# Fitting a minibinder to a DUF952 protein

This site on a DUF952-domain-containing protein from Auriculariales mixes oily side chains with charged groups and loop backbone. An 82-residue minibinder must cover the nonpolar surface without leaving polar groups stranded from water and hydrogen-bond partners. None of these binders has been made or assayed; all structures and binding effects are computed.

Target: MADTAAQSPRFVYKLLSSAPPEPLQSSKPLVTALDEQDGFMHLSTALQVPKTLARFYSKDEFIWIVKIPFTGAFLEASKWDASSTGELFPHLYGDVAVDQEKDGWSIRKVKRAADEDWFKALDGASWLEF

Starting binder: MERARRVLRSLSDAEARRARRRAIRRLRRLARRKGVPEAAVGSDFERFSPRRFLRLLISGALFPGLGERLSEEEVVEILRER

This is the structural model for those sequences.
Amino acid sequence: MADTAAQSPRFVYKLLSSAPPEPLQSSKPLVTALDEQDGFMHLSTALQVPKTLARFYSKDEFIWIVKIPFTGAFLEASKWDASSTGELFPHLYGDVAVDQEKDGWSIRKVKRAADEDWFKALDGASWLEF
Amino acid sequence: MERARRVLRSLSDAEARRARRRAIRRLRRLARRKGVPEAAVGSDFERFSPRRFLRLLISGALFPGLGERLSEEEVVEILRER
């Protein structure tokens, strides 16, 4: 138990094509149509963010990235599920109450040059931490 | 990981590229041991710049859900080995 928690990523990320309302008071406004269809919220680690953007946000010049400390109730409601390739992705089941400032959540609008590789666009993003 | 970060800053671009390759090989071996598909590991890691990938490694970035990370000594070995 302690080993698993100590070795989990410190943060997970939600990727959005439109600005979520602030301040966040719950995870609910972060739910996308795909999340509703699948029955859980899709999340990414720092290693997974650029490839997820490259795959699903290939035409977007900007996106909003919600940086979420992977602790507490959020962690407890999350599971690691395998994708079609077998890679594990974090998924949030249900809704979680949020105090954006006290819980340390942050939201950033990230813009890239047209056709810029998302990996390159995020190369200098020191805030994108594991 | 303060020592590992100092070592990373001392690397040339060529040294960083080699260190990324060594790190990826180590992670592929770990993935095999844990039953994670190797194809999900290798290709995406190489799309990060060498220094970006190595900074993530230092922060504890392994495969999501594996719950295992390299020690500082292991990371420093990867960074310095030629």

Every substitution is made in the binder and compared with the current lead, the best design so far.

## Step 1

Arg47 to Tyr with Pro64 to Gln is predicted to bind far more weakly. In the starting binder, loop residue Arg47 forms a salt bridge with target Asp117 and lies against target Phe119, while Pro64 in helix 4 meets target Trp80. The variant cannot be placed reliably, so its contacts are unknown.

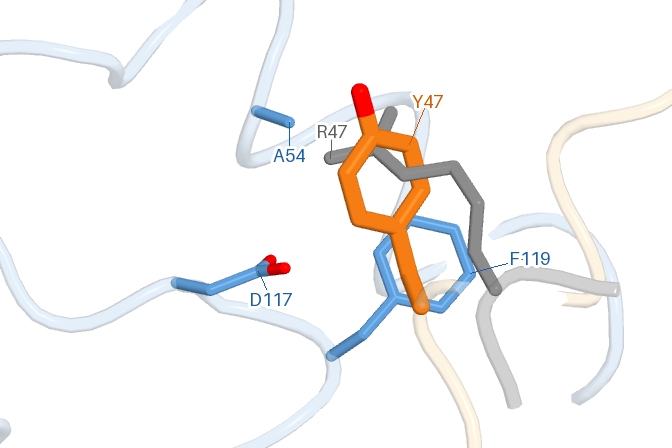
Arg47 to Tyr, overlaid on the earlier pose near target Asp117 and Phe119, with the old side chain gray, the new orange and target residues blue. Dashes in these pictures mark polar contacts in a single prediction; the text counts only contacts that most of the models share.

## Step 2

Ala40 to Lys with Arg47 to Asn is predicted to impair binding severely. Loop residue Ala40 normally rests against target Glu87. Again the binding geometry is uncertain; neutral Asn cannot form the salt bridge, but either substitution could contribute.

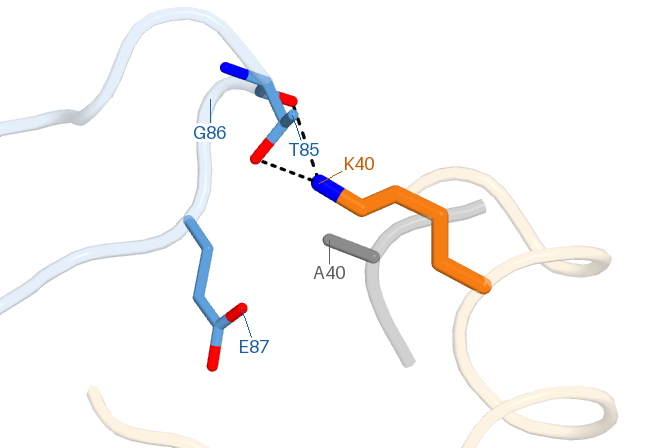
Ala40 to Lys near target Thr85, Gly86 and Glu87.

## Step 3

Arg52 to Met, in helix 3, is predicted to improve binding and gives the new current lead. Arg touched target Asp123 and hydrogen-bonded to the backbone of target Ala125 and Leu128; Met instead makes nonpolar contact with Leu128. Elsewhere, binder Ala39 gains contact with target Gly86 and a backbone hydrogen bond to target Glu87, and binder Ala40 reaches target Leu88. These distant gains may supply part of the benefit.

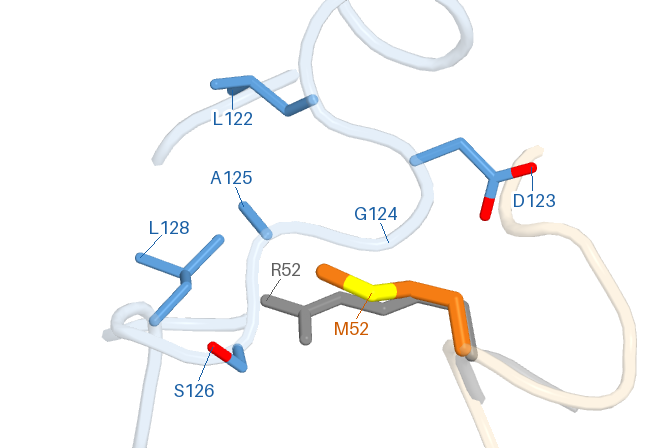
Arg52 to Met beside target Asp123, Ala125 and Leu128.

## Step 4

With Arg47 to Glu and Gly67 to Arg, the design is predicted to bind much more weakly. Glu47 still meets target Phe119, but the salt bridge disappears, and its negative charge probably repels target Asp117. Loop position 67 only grazes the target's N-terminal region with either residue.

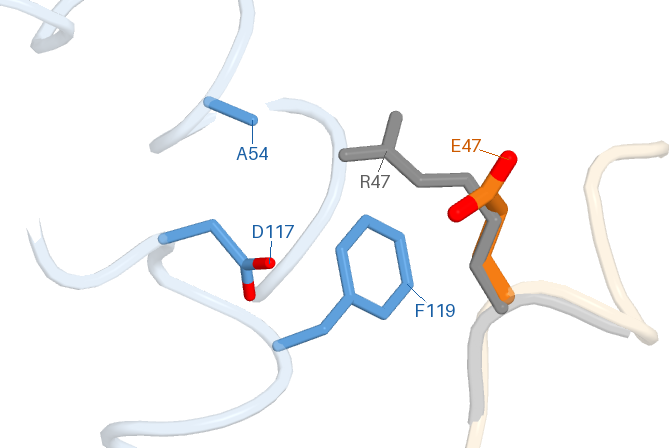
Arg47 to Glu near target Asp117 and Phe119.

## Step 5

Phe48 to Tyr plus Arg69 to Lys is predicted to impair binding greatly. In its loop, Tyr48 keeps Phe's contacts with target Leu47, Pro50 and Phe119, adding a hydrogen bond to the Leu47 backbone. Lys69 loses Arg's hydrogen bond to the backbone of target Ser8, and binder Ala39 loses its own to target Glu87. The new bond evidently does not compensate.

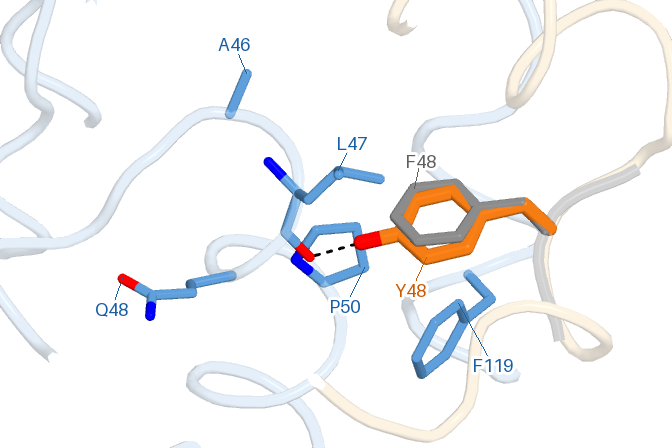
Phe48 to Tyr among target Leu47, Pro50 and Phe119.

## Step 6

Arg6 to Glu with Pro64 to Phe is predicted to bind more tightly, and both carry forward. Position 6, in helix 1, has no lasting target contact either way. Pro64 touched target Trp80 and Leu88; Phe spans target Gln7, Pro9, Trp80 and Phe130. The binder shifts, giving up Ala39's contacts while its Asp44 reaches target Phe119. The broad aromatic ring is a plausible cause, though it is not tested alone.

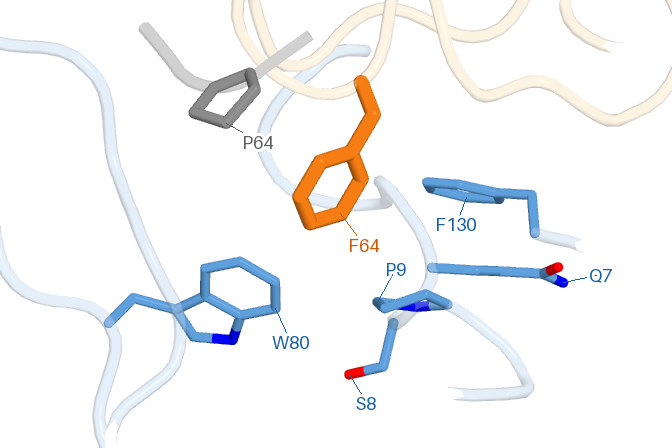
Pro64 to Phe among target Gln7, Pro9, Trp80 and Phe130, with the old binder overlaid on the new pose.

## Step 7

Together, Arg47 to Ala and Ala61 to Pro are predicted to impair binding sharply. Ala47 retains contact with target Phe119 but cannot pair with target Asp117. Position 61 trades target Phe130 for Gln7, and proline may also strain helix 4. New hydrogen bonds from the binder's Ala40 and Ser43 backbone do not rescue the design.

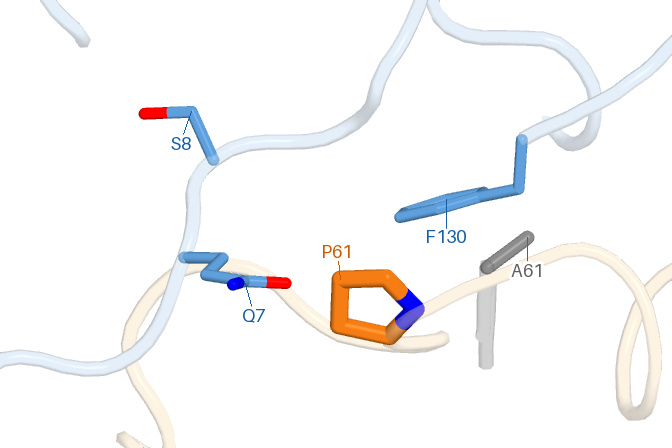
Ala61 to Pro near target Gln7 and Phe130, with the old binder overlaid on the new pose.

## Step 8

Gly67 to Arg alone is predicted to bind more weakly. Gly brushes target Thr4 and Ala6; Arg adds only faint contact with target Gln7 and Leu88. These contacts do not explain the decline.

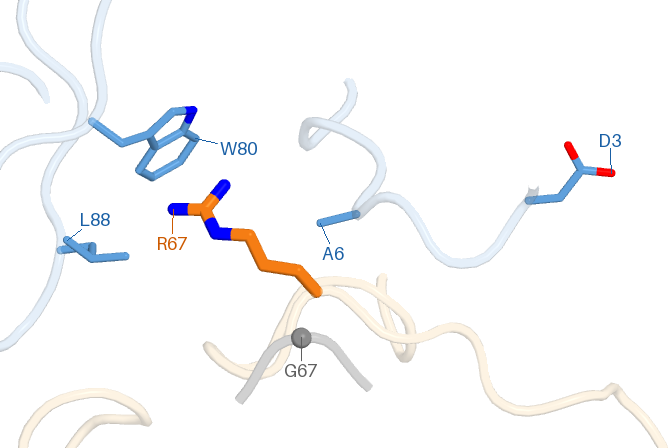
Gly67 to Arg near target Ala6, Trp80 and Leu88.

## Step 9

Combining Phe48 to Leu with Gly67 to Ile is predicted to impair binding heavily. Leu48 keeps target Pro50 and Phe119 but loses target Leu47, while Ile67 makes no persistent contact. The binder shifts, and its Leu56 picks up target Ala46 and Glu129. Leu may be too small to replace the ring, although Ile67 could share responsibility.

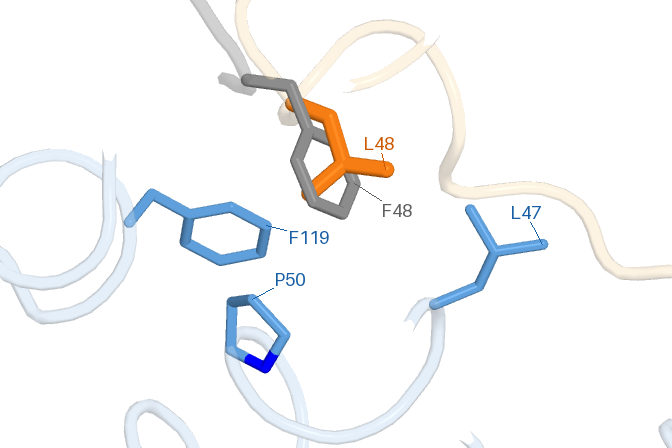
Phe48 to Leu beside target Leu47, Pro50 and Phe119.

## Step 10

Phe45 to Arg with Phe48 to Tyr is predicted to bind far more weakly. Loop residue Phe45 lay against target Leu47, a nonpolar contact that charged Arg abandons. Tyr48 again keeps the ring contacts and hydrogen-bonds to that leucine's backbone. Tyr never appears alone, so its own effect remains unresolved.

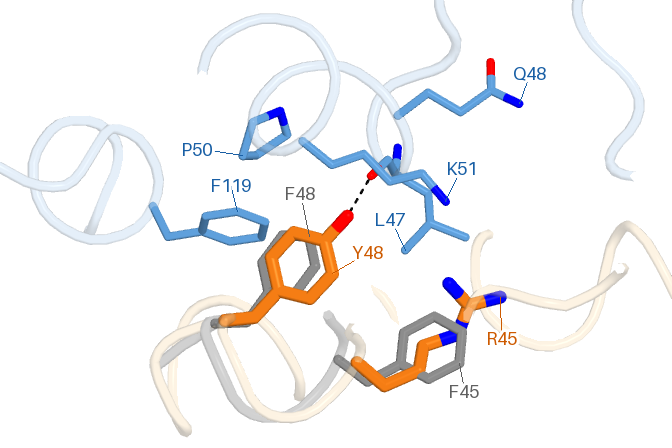
Phe45 to Arg and Phe48 to Tyr near target Leu47, Pro50 and Phe119.

## Step 11

Met52 to Arg with Gly67 to Arg is predicted to improve binding, and this variant becomes the current lead. Arg52 gives up Met's contact with target Leu122, keeps target Leu128 and restores the backbone hydrogen bonds to target Ala125 and Leu128. Arg67 merely skims target Leu88, and binder Leu56 gains target Ala46.

This design differs from that of step 8 only at position 52, so Arg is favored there in this setting. Step 3 favored Met, suggesting that the preference depends on the rest of the binder and how it sits.

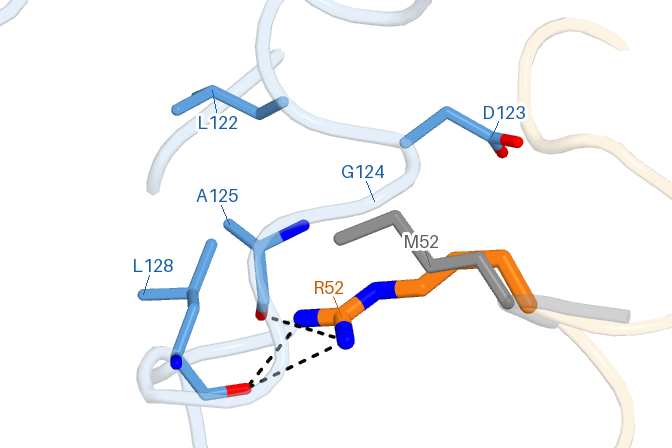
Met52 to Arg beside target Leu122, Ala125 and Leu128.

## Step 12

Ala40 to Val is predicted to impair binding greatly. Ala fits against target Gly86, whereas Val holds no stable contact, and binder Leu56 loses target Ala46. A branched side chain may be too bulky for this close approach to the target strand.

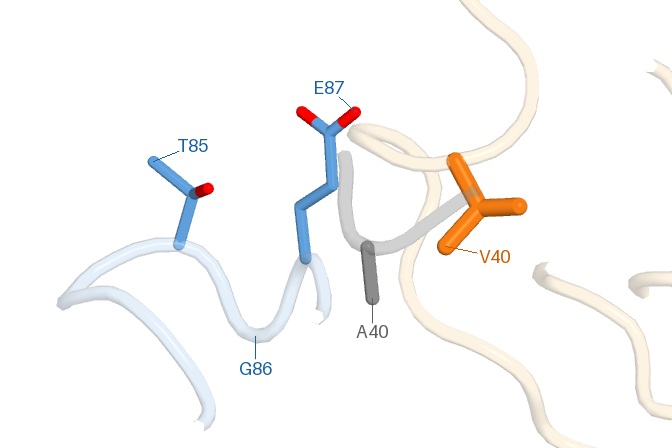
Ala40 to Val near target Thr85, Gly86 and Glu87.

## Step 13

After Arg69 to Ala, the design is predicted to bind much more weakly. From its loop, Arg hydrogen-bonded to the backbone of target Ala6 and lay along target Gln7; Ala just brushes target Thr4. Both reach and hydrogen bonding probably matter, consistent with the lost bond in step 5.

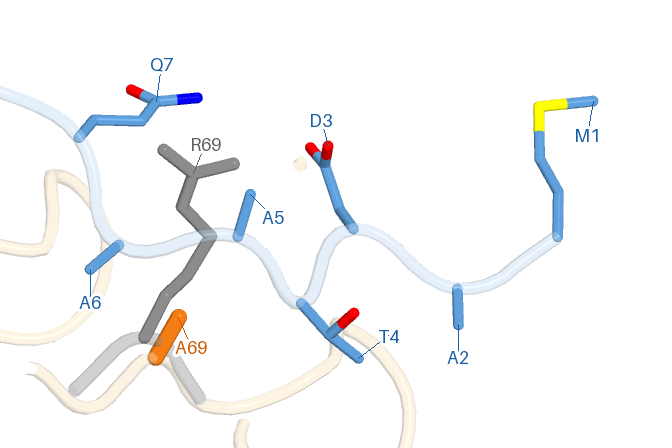
Arg69 to Ala near target Thr4, Ala6 and Gln7.

## Step 14

Ala61 to Tyr is predicted to impair binding severely. Both residues touch target Phe130, but with Tyr, binder Phe64 loses target Gln7, and binder Leu56 moves from target Ala46 to Phe130. The larger ring seems to disturb its neighbors' fit.

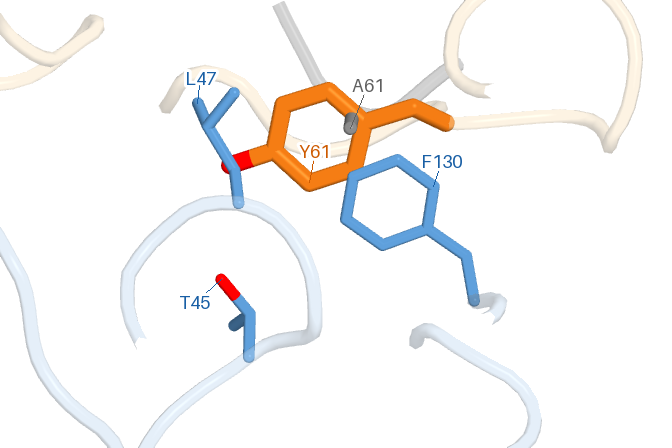
Ala61 to Tyr near target Leu47 and Phe130.

## Step 15

Gly60 to Glu is predicted to bind far more weakly. Either residue only grazes target Phe130; binder Leu56 loses target Ala46, while binder Arg52 gains target Asp123. These small changes leave the large effect unclear, though this loop may need glycine's backbone freedom.

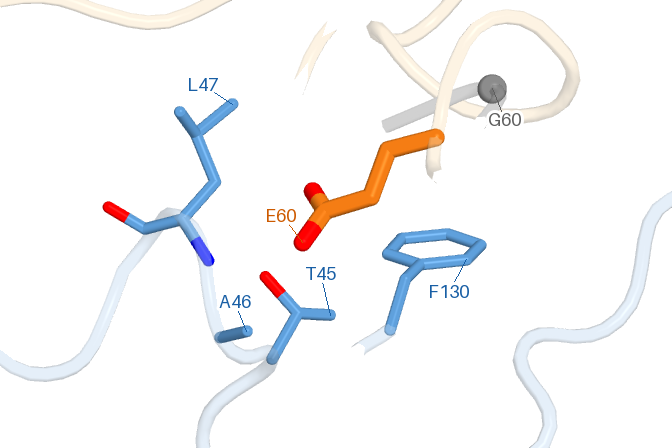
Gly60 to Glu near target Ala46, Leu47 and Phe130.

## Step 16

Arg47 to Trp with Arg67 to Leu is predicted to impair binding drastically. Trp cannot reproduce the salt bridge to target Asp117, while Arg67 had only a glancing contact with target Leu88. No dependable arrangement of the complex emerges to reveal the new contacts.

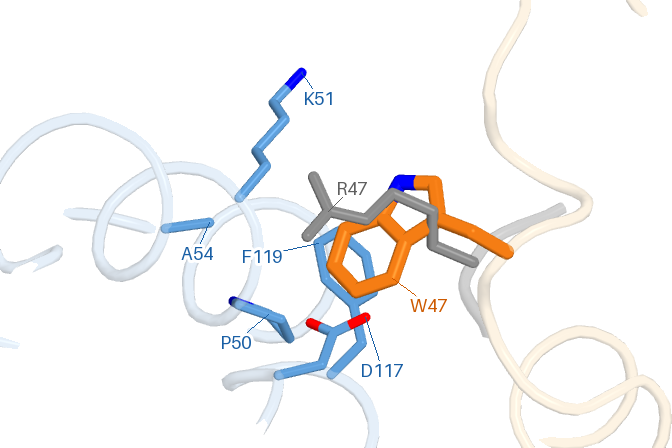
Arg47 to Trp, overlaid on the earlier pose near target Asp117 and Phe119.

## What this target wants

The best design comes from step 11 and is predicted to bind far more tightly than the start, with a confidently modelled interface. It retains Arg6 to Glu, Pro64 to Phe and Gly67 to Arg.

Final binder: MERAREVLRSLSDAEARRARRRAIRRLRRLARRKGVPEAAVGSDFERFSPRRFLRLLISGALFFGLRERLSEEEVVEILRER

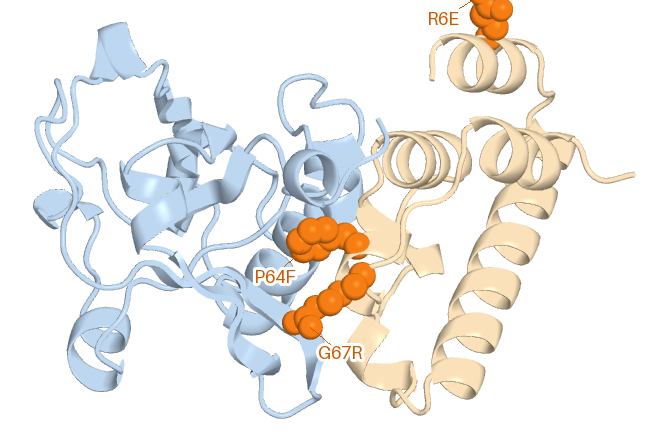
The final complex, with the target pale blue, the binder pale orange and side chains that differ from the start as orange spheres.

The predictions favor two aromatic anchors on the binder: Phe48 against target Leu47, Pro50 and Phe119, and Phe64 against target Gln7, Pro9, Trp80 and Phe130. Binder Leu56 adds nonpolar contact with target Ala46 and Leu47.

Around these, they favor well-placed polar partners. Binder Arg47 pairs with target Asp117; every design replacing it fares far worse, though each carries a second substitution. Binder Arg69 and, in the final setting, Arg52 hydrogen-bond to target backbone. Binder Ser43 and Asp44 engage target Arg55, and binder Ser49 bonds to target Asp123, though these three are never varied.

Finally, the predictions favor keeping binder Ala40, Gly60 and Ala61 small. Avoid adding bulk at those positions or stripping away the arginines that form salt bridges and hydrogen bonds.